Substitutions in an antibody Fv against the Salmonella enterica AIDA autotransporter

The target was this sequence from the AIDA autotransporter of Salmonella enterica: MTKEGDGTLILSNTANDYGNTNINGGTLSANDAAALGSGDVAIAENAKLELGQGTLDNNVTGGGQIIKSGSGDLIVTGDNTYSGGTTITGGMLTADHADSLGTGAIANNGVLQVGEGELENTLSGSGSLVKTGMGELTLSGDNTYSGRHHHCRWCADCR

The starting Fv, numbered sequentially along each chain, was: VH: EVQLVESGGGLVQPGGSLRLSCAASGFTVSEHRMHWVRQAPGKGLEWVASIRRGKGRISYADSVKGRFTISADTSKNTAYLQMNSLRAEDTAVYYCARENKEIVDGILAYALAYWGQGTLVTVSS VL: DIQMTQSPSSLSASVGDRVTITCRASQSIYNQLAWYQQKPGKAPKLLIYSASTLQSGVPSRFSGSRSGTDFTLTISSLQPEDFATYYCQQTQDTPATFGQGTKVEIK

Co-folded model of the target and the binder:
């Protein structure tokens, strides 16, 4: 599937089973990540993938951005290299591993849960960062909300 | 079917070393977080260490840091616990366990769903 | 580190009794709490994960609940095979600490 143009395309059908997704312009929006099918997702620079909830286990690449929107819960488990950053406007985004969050800056105004690994991304916004799971998480990125960390014992070094 | 079999336990003097093995079948050890949990005679469970493949994904209890090393060998599908500078308080049955992750109400939930039968380590002069 | 305070340390009960075991976490662990059953000479067995979700194959007489940092394992009608030691474990962070255990004995 390929999305072109500056507009927003909304995917509503969670039973989709198509291959790869290319987002070449504008925004591809899905309330549930299941609408993306099973293939890889490529987000072009200045394009956006907007998701509300569900599980994103697709591998996401490219220069574009992921937006977590709405009050739902989104889990990301893919091996993701997208570089345009992540914006969380509400609800919860859970990354089983920090590598699922790509390489760009994270603007968090909801709840970001991270299980383990090394979180190198610059972190900003008014939201919460929460450690979860039985692995070890290391913060090494520059972040601008260092006064806002909830229920995260290792965040004593978040500066 | 998932199975875990520990071996390498035995009697050792204080200051000695042992290497425990956890042979896995029914899954690939490098794809899951593997744990060691010990139980001293008549006592409760104590978490010891865990490993998941990839950098920076090893963790230890404070009581064993610097003395114990957890590792995994994908070619043998086996996890290991190298125990050095053993002390009397390390006397325990050592279990290996595999972590499971499940999605519950949109959240990842973690638990130890598969366990071996354990191997006894006795540290005594 | 997160401490798990489990109570009681032991209890005596009869077949058919309702049994309640509690764990308190020293800080918020959300629903990241597992319950295990262990019989003498055997490995622990997972009963409940995510505070209240039954592991596959576990009888429905077992249930778990949460109120804040307080977690409860309930056995609604104790059976002969339920006499064992029970442990909670927080799975919110490393080290993944266990409660001290509760031994359930025949009255």
């Amino acid at each position: 599937m390929t999305k072109e143009g500056d507009g927003t395309l909304i995917l509503s059908n969670t039973a989709n089973d198509y291959g790869n997704t290319n987002i070449n312009g504008g925004t591809l929006s899905a309330n549930d990540a299941a609408a993306l099918g099973s293939g890889d997702v490529a987000i072009a620079e200045n394009a956006k993938l907007e998701l509300g909830q569900g599980t994103l286990d697709n591998n996401v690449t490219g220069g574009g951005q992921i937006i977590k929107s709405g009050s739902g819960d989104l889990i990301v488990t893919g091996d993701n290299t997208y570089s345009g950053g992540t914006t969380i406007t509400g609800g919860m985004l859970t990354a089983d591993h920090a590598d699922s969050l790509g390489t760009g800056a994270i603007a968090n105004n909801g709840v970001l849960q991270v299980g383990e690994g090394e979180l190198e991304n610059t972190l900003s916004g008014s939201g919460s960062l929460v450690k979860t799971g039985m692995g070890e998480l290391t913060l090494s990125g520059d972040n601008t909300y260092s006064g806002r960390h909830h229920h995260c014992r290792w965040c004593a070094d978040c500066r | 079917e998932v199975q875990l079999v520990e071996s390498g336990g035995g009697l050792v003097q204080p200051g000695g070393s042992l290497r425990l093995s956890c042979a896995a079948s029914g899954f690939t050890v490098s794809e899951h977080r593997m744990h060691w949990v010990r139980q001293a005679p008549g006592k409760g469970l104590e978490w010891v260490a865990s490993i998941r493949r990839g950098k920076g994904r090893i963790s230890y209890a404070d009581s064993v840091k610097g003395r114990f090393t957890i590792s995994a060998d994908t070619s043998k599908n086996t996890a290991y616990l190298q125990m050095n500078s053993l002390r009397a308080e390390d006397t325990a049955v050592y279990y290996c366990a595999r972590e499971n992750k499940e999605i519950v109400d949109g959240i990842l939930a973690y638990a130890l769903a598969y366990w071996g039968q354990g191997t006894l380590v006795t540290v005594s002069s | 580190d997160i401490q798990m305070t489990q109570s009681p340390s032991s209890l005596s009960a009869s077949v058919g009794d309702r049994v309640t075991i509690t764990c308190r976490a020293s800080q918020s662990i959300y629903n990241q709490l597992a319950w295990y059953q262990q019989k003498p000479g055997k490995a622990p067995k997972l009963l409940i994960y995510s505070a209240s979700t039954l592991q596959s194959g576990v009888p429905s007489r077992f249930s778990g609940s949460r109120s804040g940092t307080d977690f409860t394992l309930t056995i609604s009608s104790l059976q002969p095979e339920d006499f064992a030691t029970y442990y909670c474990q927080q799975t919110q962070d490393t080290p993944a600490t266990f409660g001290q255990g509760t031994k359930v004995e025949i009255k």

All structures and effects on binding described here were computed predictions, and none was measured.

The first trial, heavy-chain L108Y in CDR-H3, likely weakened engagement with the target. The leucine rested against target I75 and D96, and the tyrosine kept the same neighbours, but light-chain Q32 lost its hydrogen bond to target T132. The larger ring may have shifted the fit without adding anything useful.

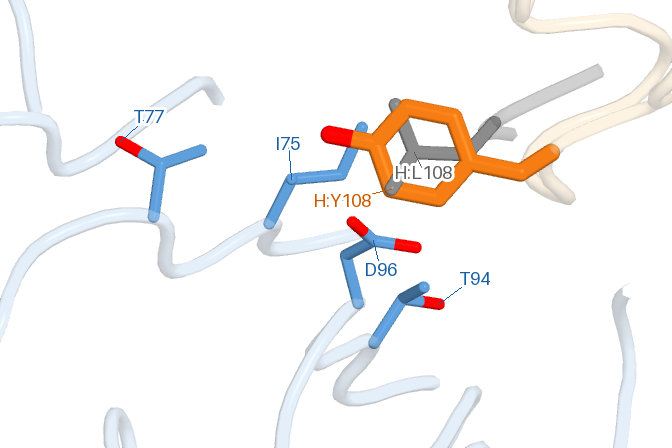
Heavy-chain L108Y near target I75, T94 and D96, with the old side chain in gray, the new one in orange and target residues in blue. Only one of the repeated predictions is pictured each time, with dashes for its possible hydrogen bonds; the discussion ignores those that don't recur across predictions.

Heavy-chain E99D, also in CDR-H3, was predicted to be detrimental to binding. The glutamate lay against target M134, whereas the aspartate hardly reached it. Aspartate has the same charge but is one methylene shorter, so side-chain length was probably what mattered.

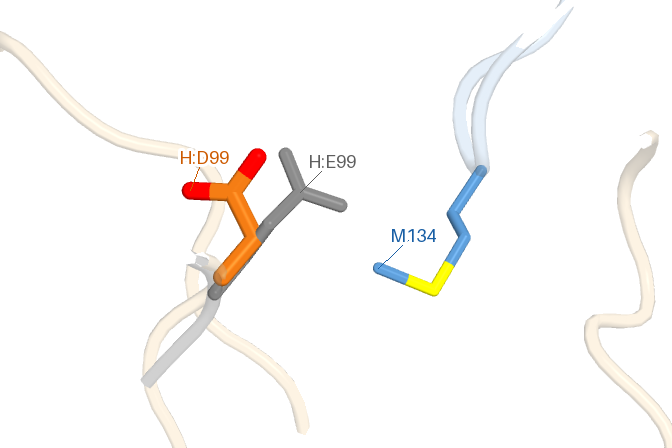
Heavy-chain E99D beside target M134.

The predicted binding call for light-chain D93N, in CDR-L3, was a loss. The aspartate formed a salt bridge with target K131 and a backbone hydrogen bond with target G133. Asparagine preserved the backbone bond and still touched the lysine, but its neutral amide could not form the salt bridge. Because the residues are so alike in shape, the result pointed to the charge.

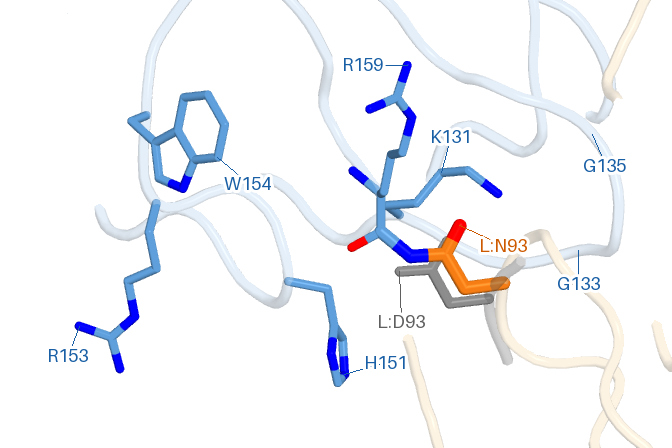
Light-chain D93N with target K131, G133 and their neighbours.

Compared with the baseline, still the starting design, light-chain D93H sharply lowered predicted affinity. The complex could not be modelled reliably, so its contacts offered no explanation. Histidine lacks the negative charge, as asparagine does, and its bulkier ring may have added a problem of fit.

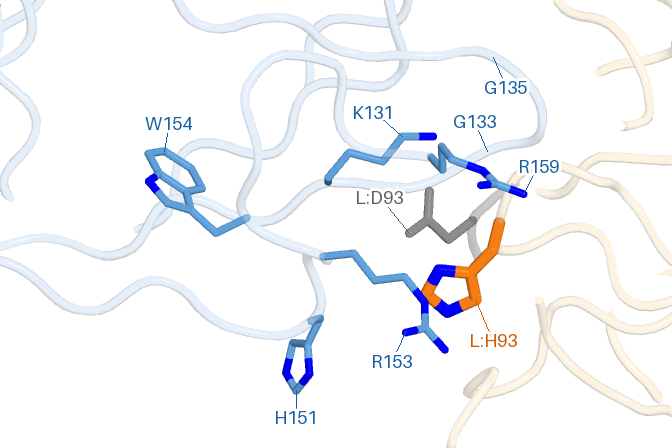
Light-chain D93H with target residues including K131, G133 and R153.

With heavy-chain G56R, in CDR-H2, engagement likely remained steady. Neither glycine nor arginine made a lasting contact with the target, so the added positive charge apparently found no partner. The substitution was not carried forward.

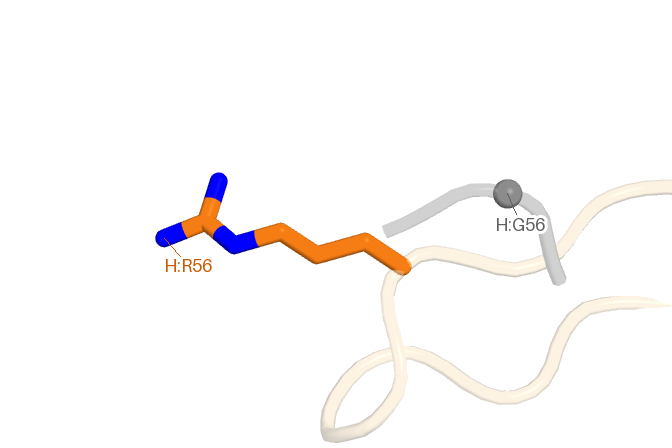
Heavy-chain G56R, with the old binder laid onto the new pose and no target residue close enough to draw.

Light-chain Q92Y, in CDR-L3, was predicted to harm binding. The glutamine was hydrogen-bonded to the target backbone at K131 and G133 and leaned on target T132. Tyrosine retained all of this and added packing against target K131 and H151, while heavy-chain K101 lost its packing against target D96. The local gain may therefore have come at the cost of the fit elsewhere.

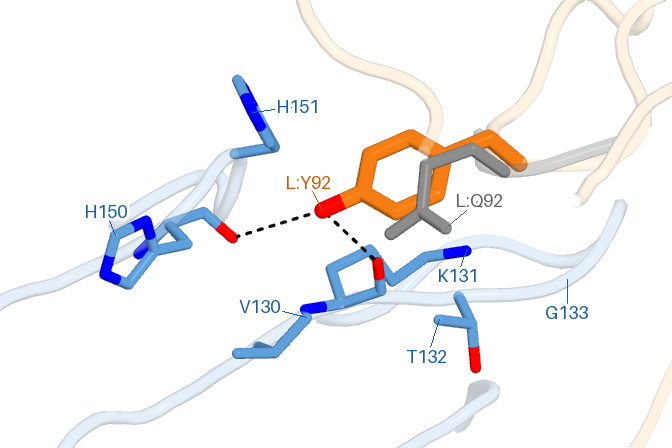
Light-chain Q92Y among target K131, T132, G133 and H151.

For heavy-chain R57S, in CDR-H2, the predicted call was a gain. The arginine had only grazed target E116, and the serine had no persistent target contact. Nearby, however, heavy-chain K55 gained a salt bridge with target E120. Removing a long, poorly engaged positive side chain may have let that lysine settle against the acidic surface. This design became the baseline.

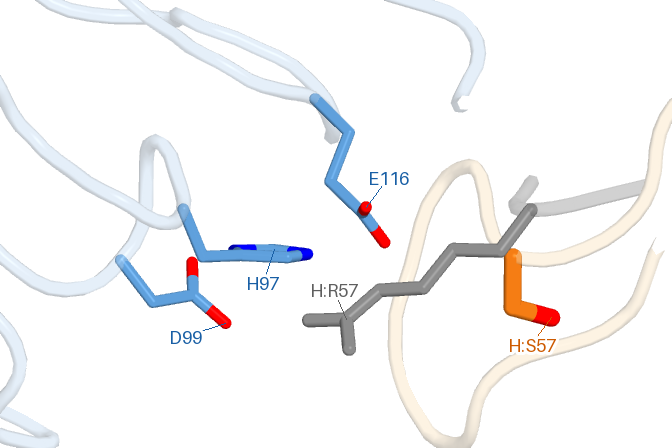
Heavy-chain R57S with target H97, D99 and E116.

Heavy-chain E31D, in CDR-H1, kept predicted affinity about level with the new baseline and was not retained. Neither acid engaged the target consistently. The same shortening that had been costly at heavy-chain position 99 presumably mattered little where there was no contact to lose.

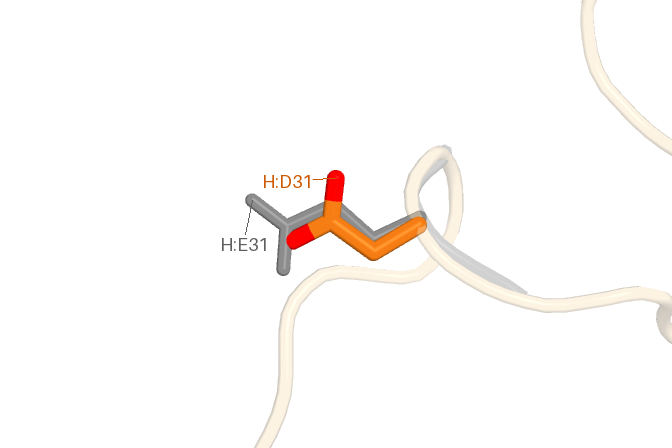
Heavy-chain E31D, with no target residue near enough to be shown.

Engagement likely faded with light-chain T94D, in CDR-L3. The threonine sat against target G135 and E136, with a hydrogen bond from its backbone to target R153. Aspartate kept the packing and exchanged that bond for a salt bridge with R153, but it also brought a negative charge close to target E136. The repulsion plausibly outweighed the new pairing.

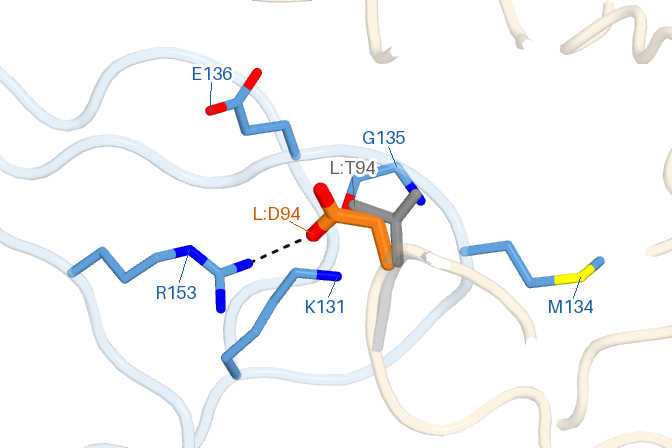
Light-chain T94D near target G135, E136 and R153.

Heavy-chain I107T, in CDR-H3, was predicted to benefit binding. The isoleucine made a nonpolar contact with target M92. Threonine gave that up and instead formed hydrogen bonds with target T94 and Q113, while neighbouring heavy-chain L108 gained packing against target T94. Threonine is branched like isoleucine but is smaller and carries a hydroxyl, which seemed to suit these polar residues on the target's strands. The substitution joined R57S in the baseline.

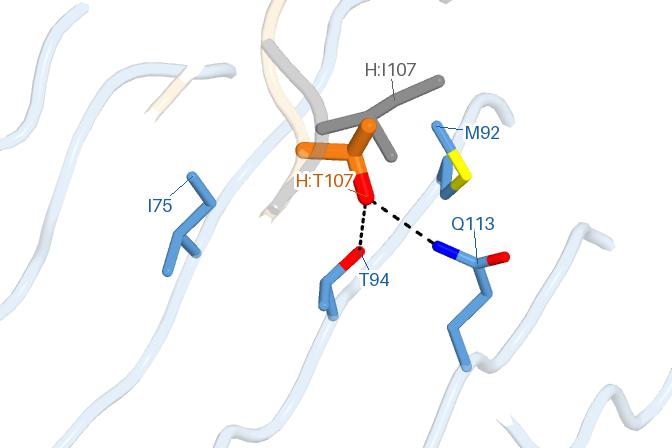
Heavy-chain I107T with target I75, M92, T94 and Q113.

The computed call for heavy-chain G106D, next door in CDR-H3, was a large loss. The glycine just brushed target D73, I75 and T94, whereas aspartate pressed against target D73, placing one acid beside another. Packing was also lost between heavy-chain S59 and target E136, and between heavy-chain K101 and target D96. Either the charge or the mere presence of a side chain could have disturbed the fit.

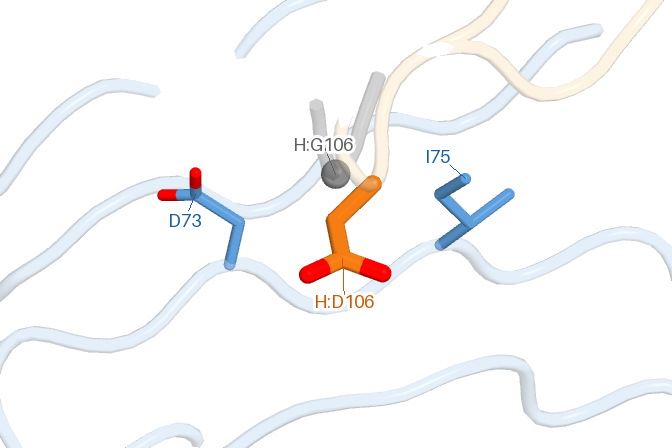
Heavy-chain G106D beside target D73 and I75.

Light-chain S28T, in CDR-L1, left expected affinity at about the baseline level and was not kept. Serine and threonine both hydrogen-bonded to target H151 through their backbone, an interaction that an extra side-chain methyl group would have little reason to alter.

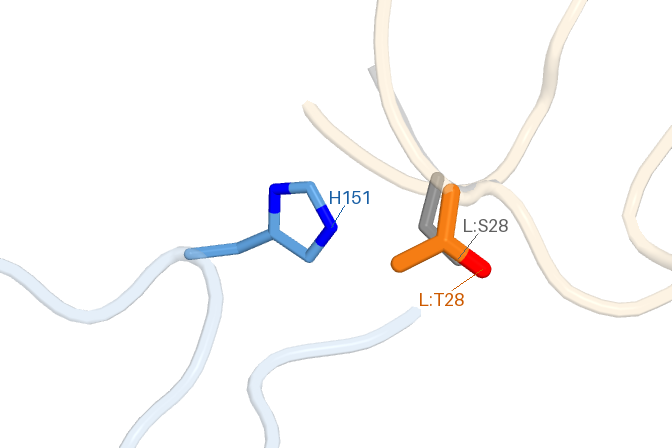
Light-chain S28T next to target H151.

The heavy-chain S50R variant, altered in CDR-H2, likely engaged the target less well. The serine had scarcely touched target M134, while arginine lay against target M134 and G135 and formed a salt bridge with target E116. The arginines already serving that region changed their contacts, however. Heavy-chain R33 lost its packing against target G135 and gained a salt bridge and a hydrogen bond with target D96. Heavy-chain R52 lost its own salt bridge to D96 and its packing against E116, picking up target H97 instead. Another arginine may have crowded a site whose acids already had partners.

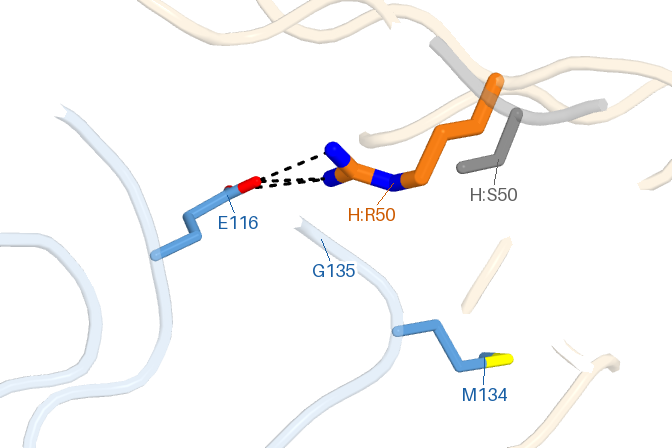
Heavy-chain S50R with target E116, M134 and G135.

Heavy-chain G106L was predicted to be severely detrimental to binding. Despite its size, leucine made only glancing contact with target D73 and I75. Heavy-chain K55 lost its backbone hydrogen bond to target H97, and heavy-chain S59 again parted from target E136. Since an acidic and a nonpolar replacement both fared so poorly, charge alone was an unlikely explanation. The loop probably needed the small size or backbone freedom of glycine.

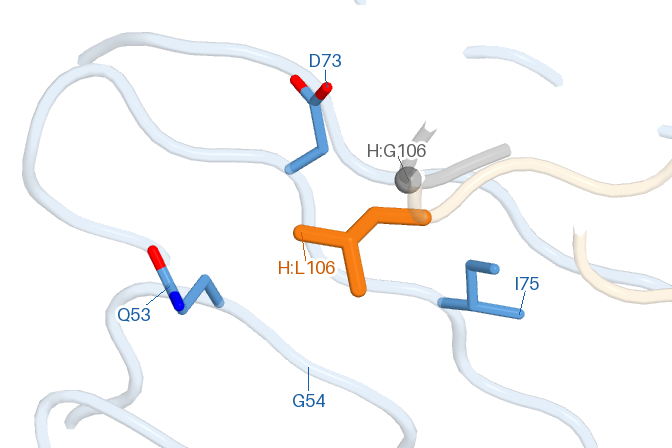
Heavy-chain G106L near target Q53, G54, D73 and I75.

The best design carried heavy-chain R57S + I107T and was predicted to bind far better than the start, with a confidently modelled interface. Its sequence was: VH: EVQLVESGGGLVQPGGSLRLSCAASGFTVSEHRMHWVRQAPGKGLEWVASIRRGKGSISYADSVKGRFTISADTSKNTAYLQMNSLRAEDTAVYYCARENKEIVDGTLAYALAYWGQGTLVTVSS VL: DIQMTQSPSSLSASVGDRVTITCRASQSIYNQLAWYQQKPGKAPKLLIYSASTLQSGVPSRFSGSRSGTDFTLTISSLQPEDFATYYCQQTQDTPATFGQGTKVEIK

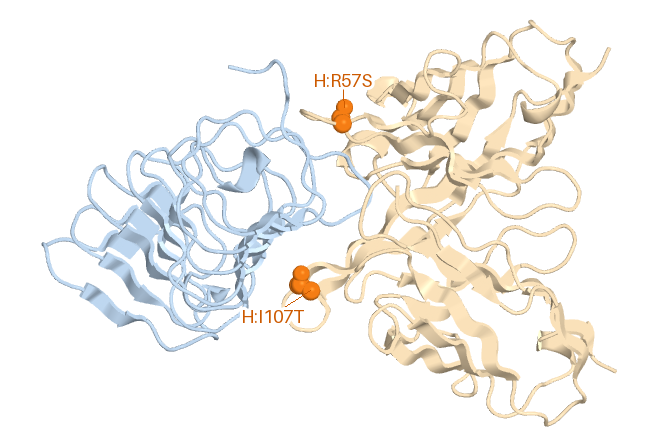
The whole final complex, with the target in pale blue, the binder in pale orange and the side chains of heavy-chain S57 and T107 as orange spheres.

Overall, the predictions favored a binder that held the target stretch from K131 to E136 closely. Target M134 was surrounded by heavy-chain H35, E99 and L112 and light-chain T91 and A96, with the reach of glutamate preferred at heavy-chain position 99. The backbone of light-chain residues 91 to 93 hydrogen-bonded to target G133, and a negative charge was favored at light-chain position 93, opposite target K131. The target acids D96, E116 and E120 were met by the basic heavy-chain residues R33, R52, K55 and K101, with a small serine preferred to arginine at heavy-chain position 57. Against the target's strands, the favored heavy-chain pattern was glycine at 106, a hydrogen-bonding threonine at 107 and leucine at 108.

The predictions argued against adding a side chain at heavy-chain position 106, placing tyrosine at heavy-chain 108 or light-chain 92, putting an acid at light-chain 94 beside target E136, or adding an arginine at heavy-chain 50. They favored new contacts that left the surrounding interface intact and brought no like charges together.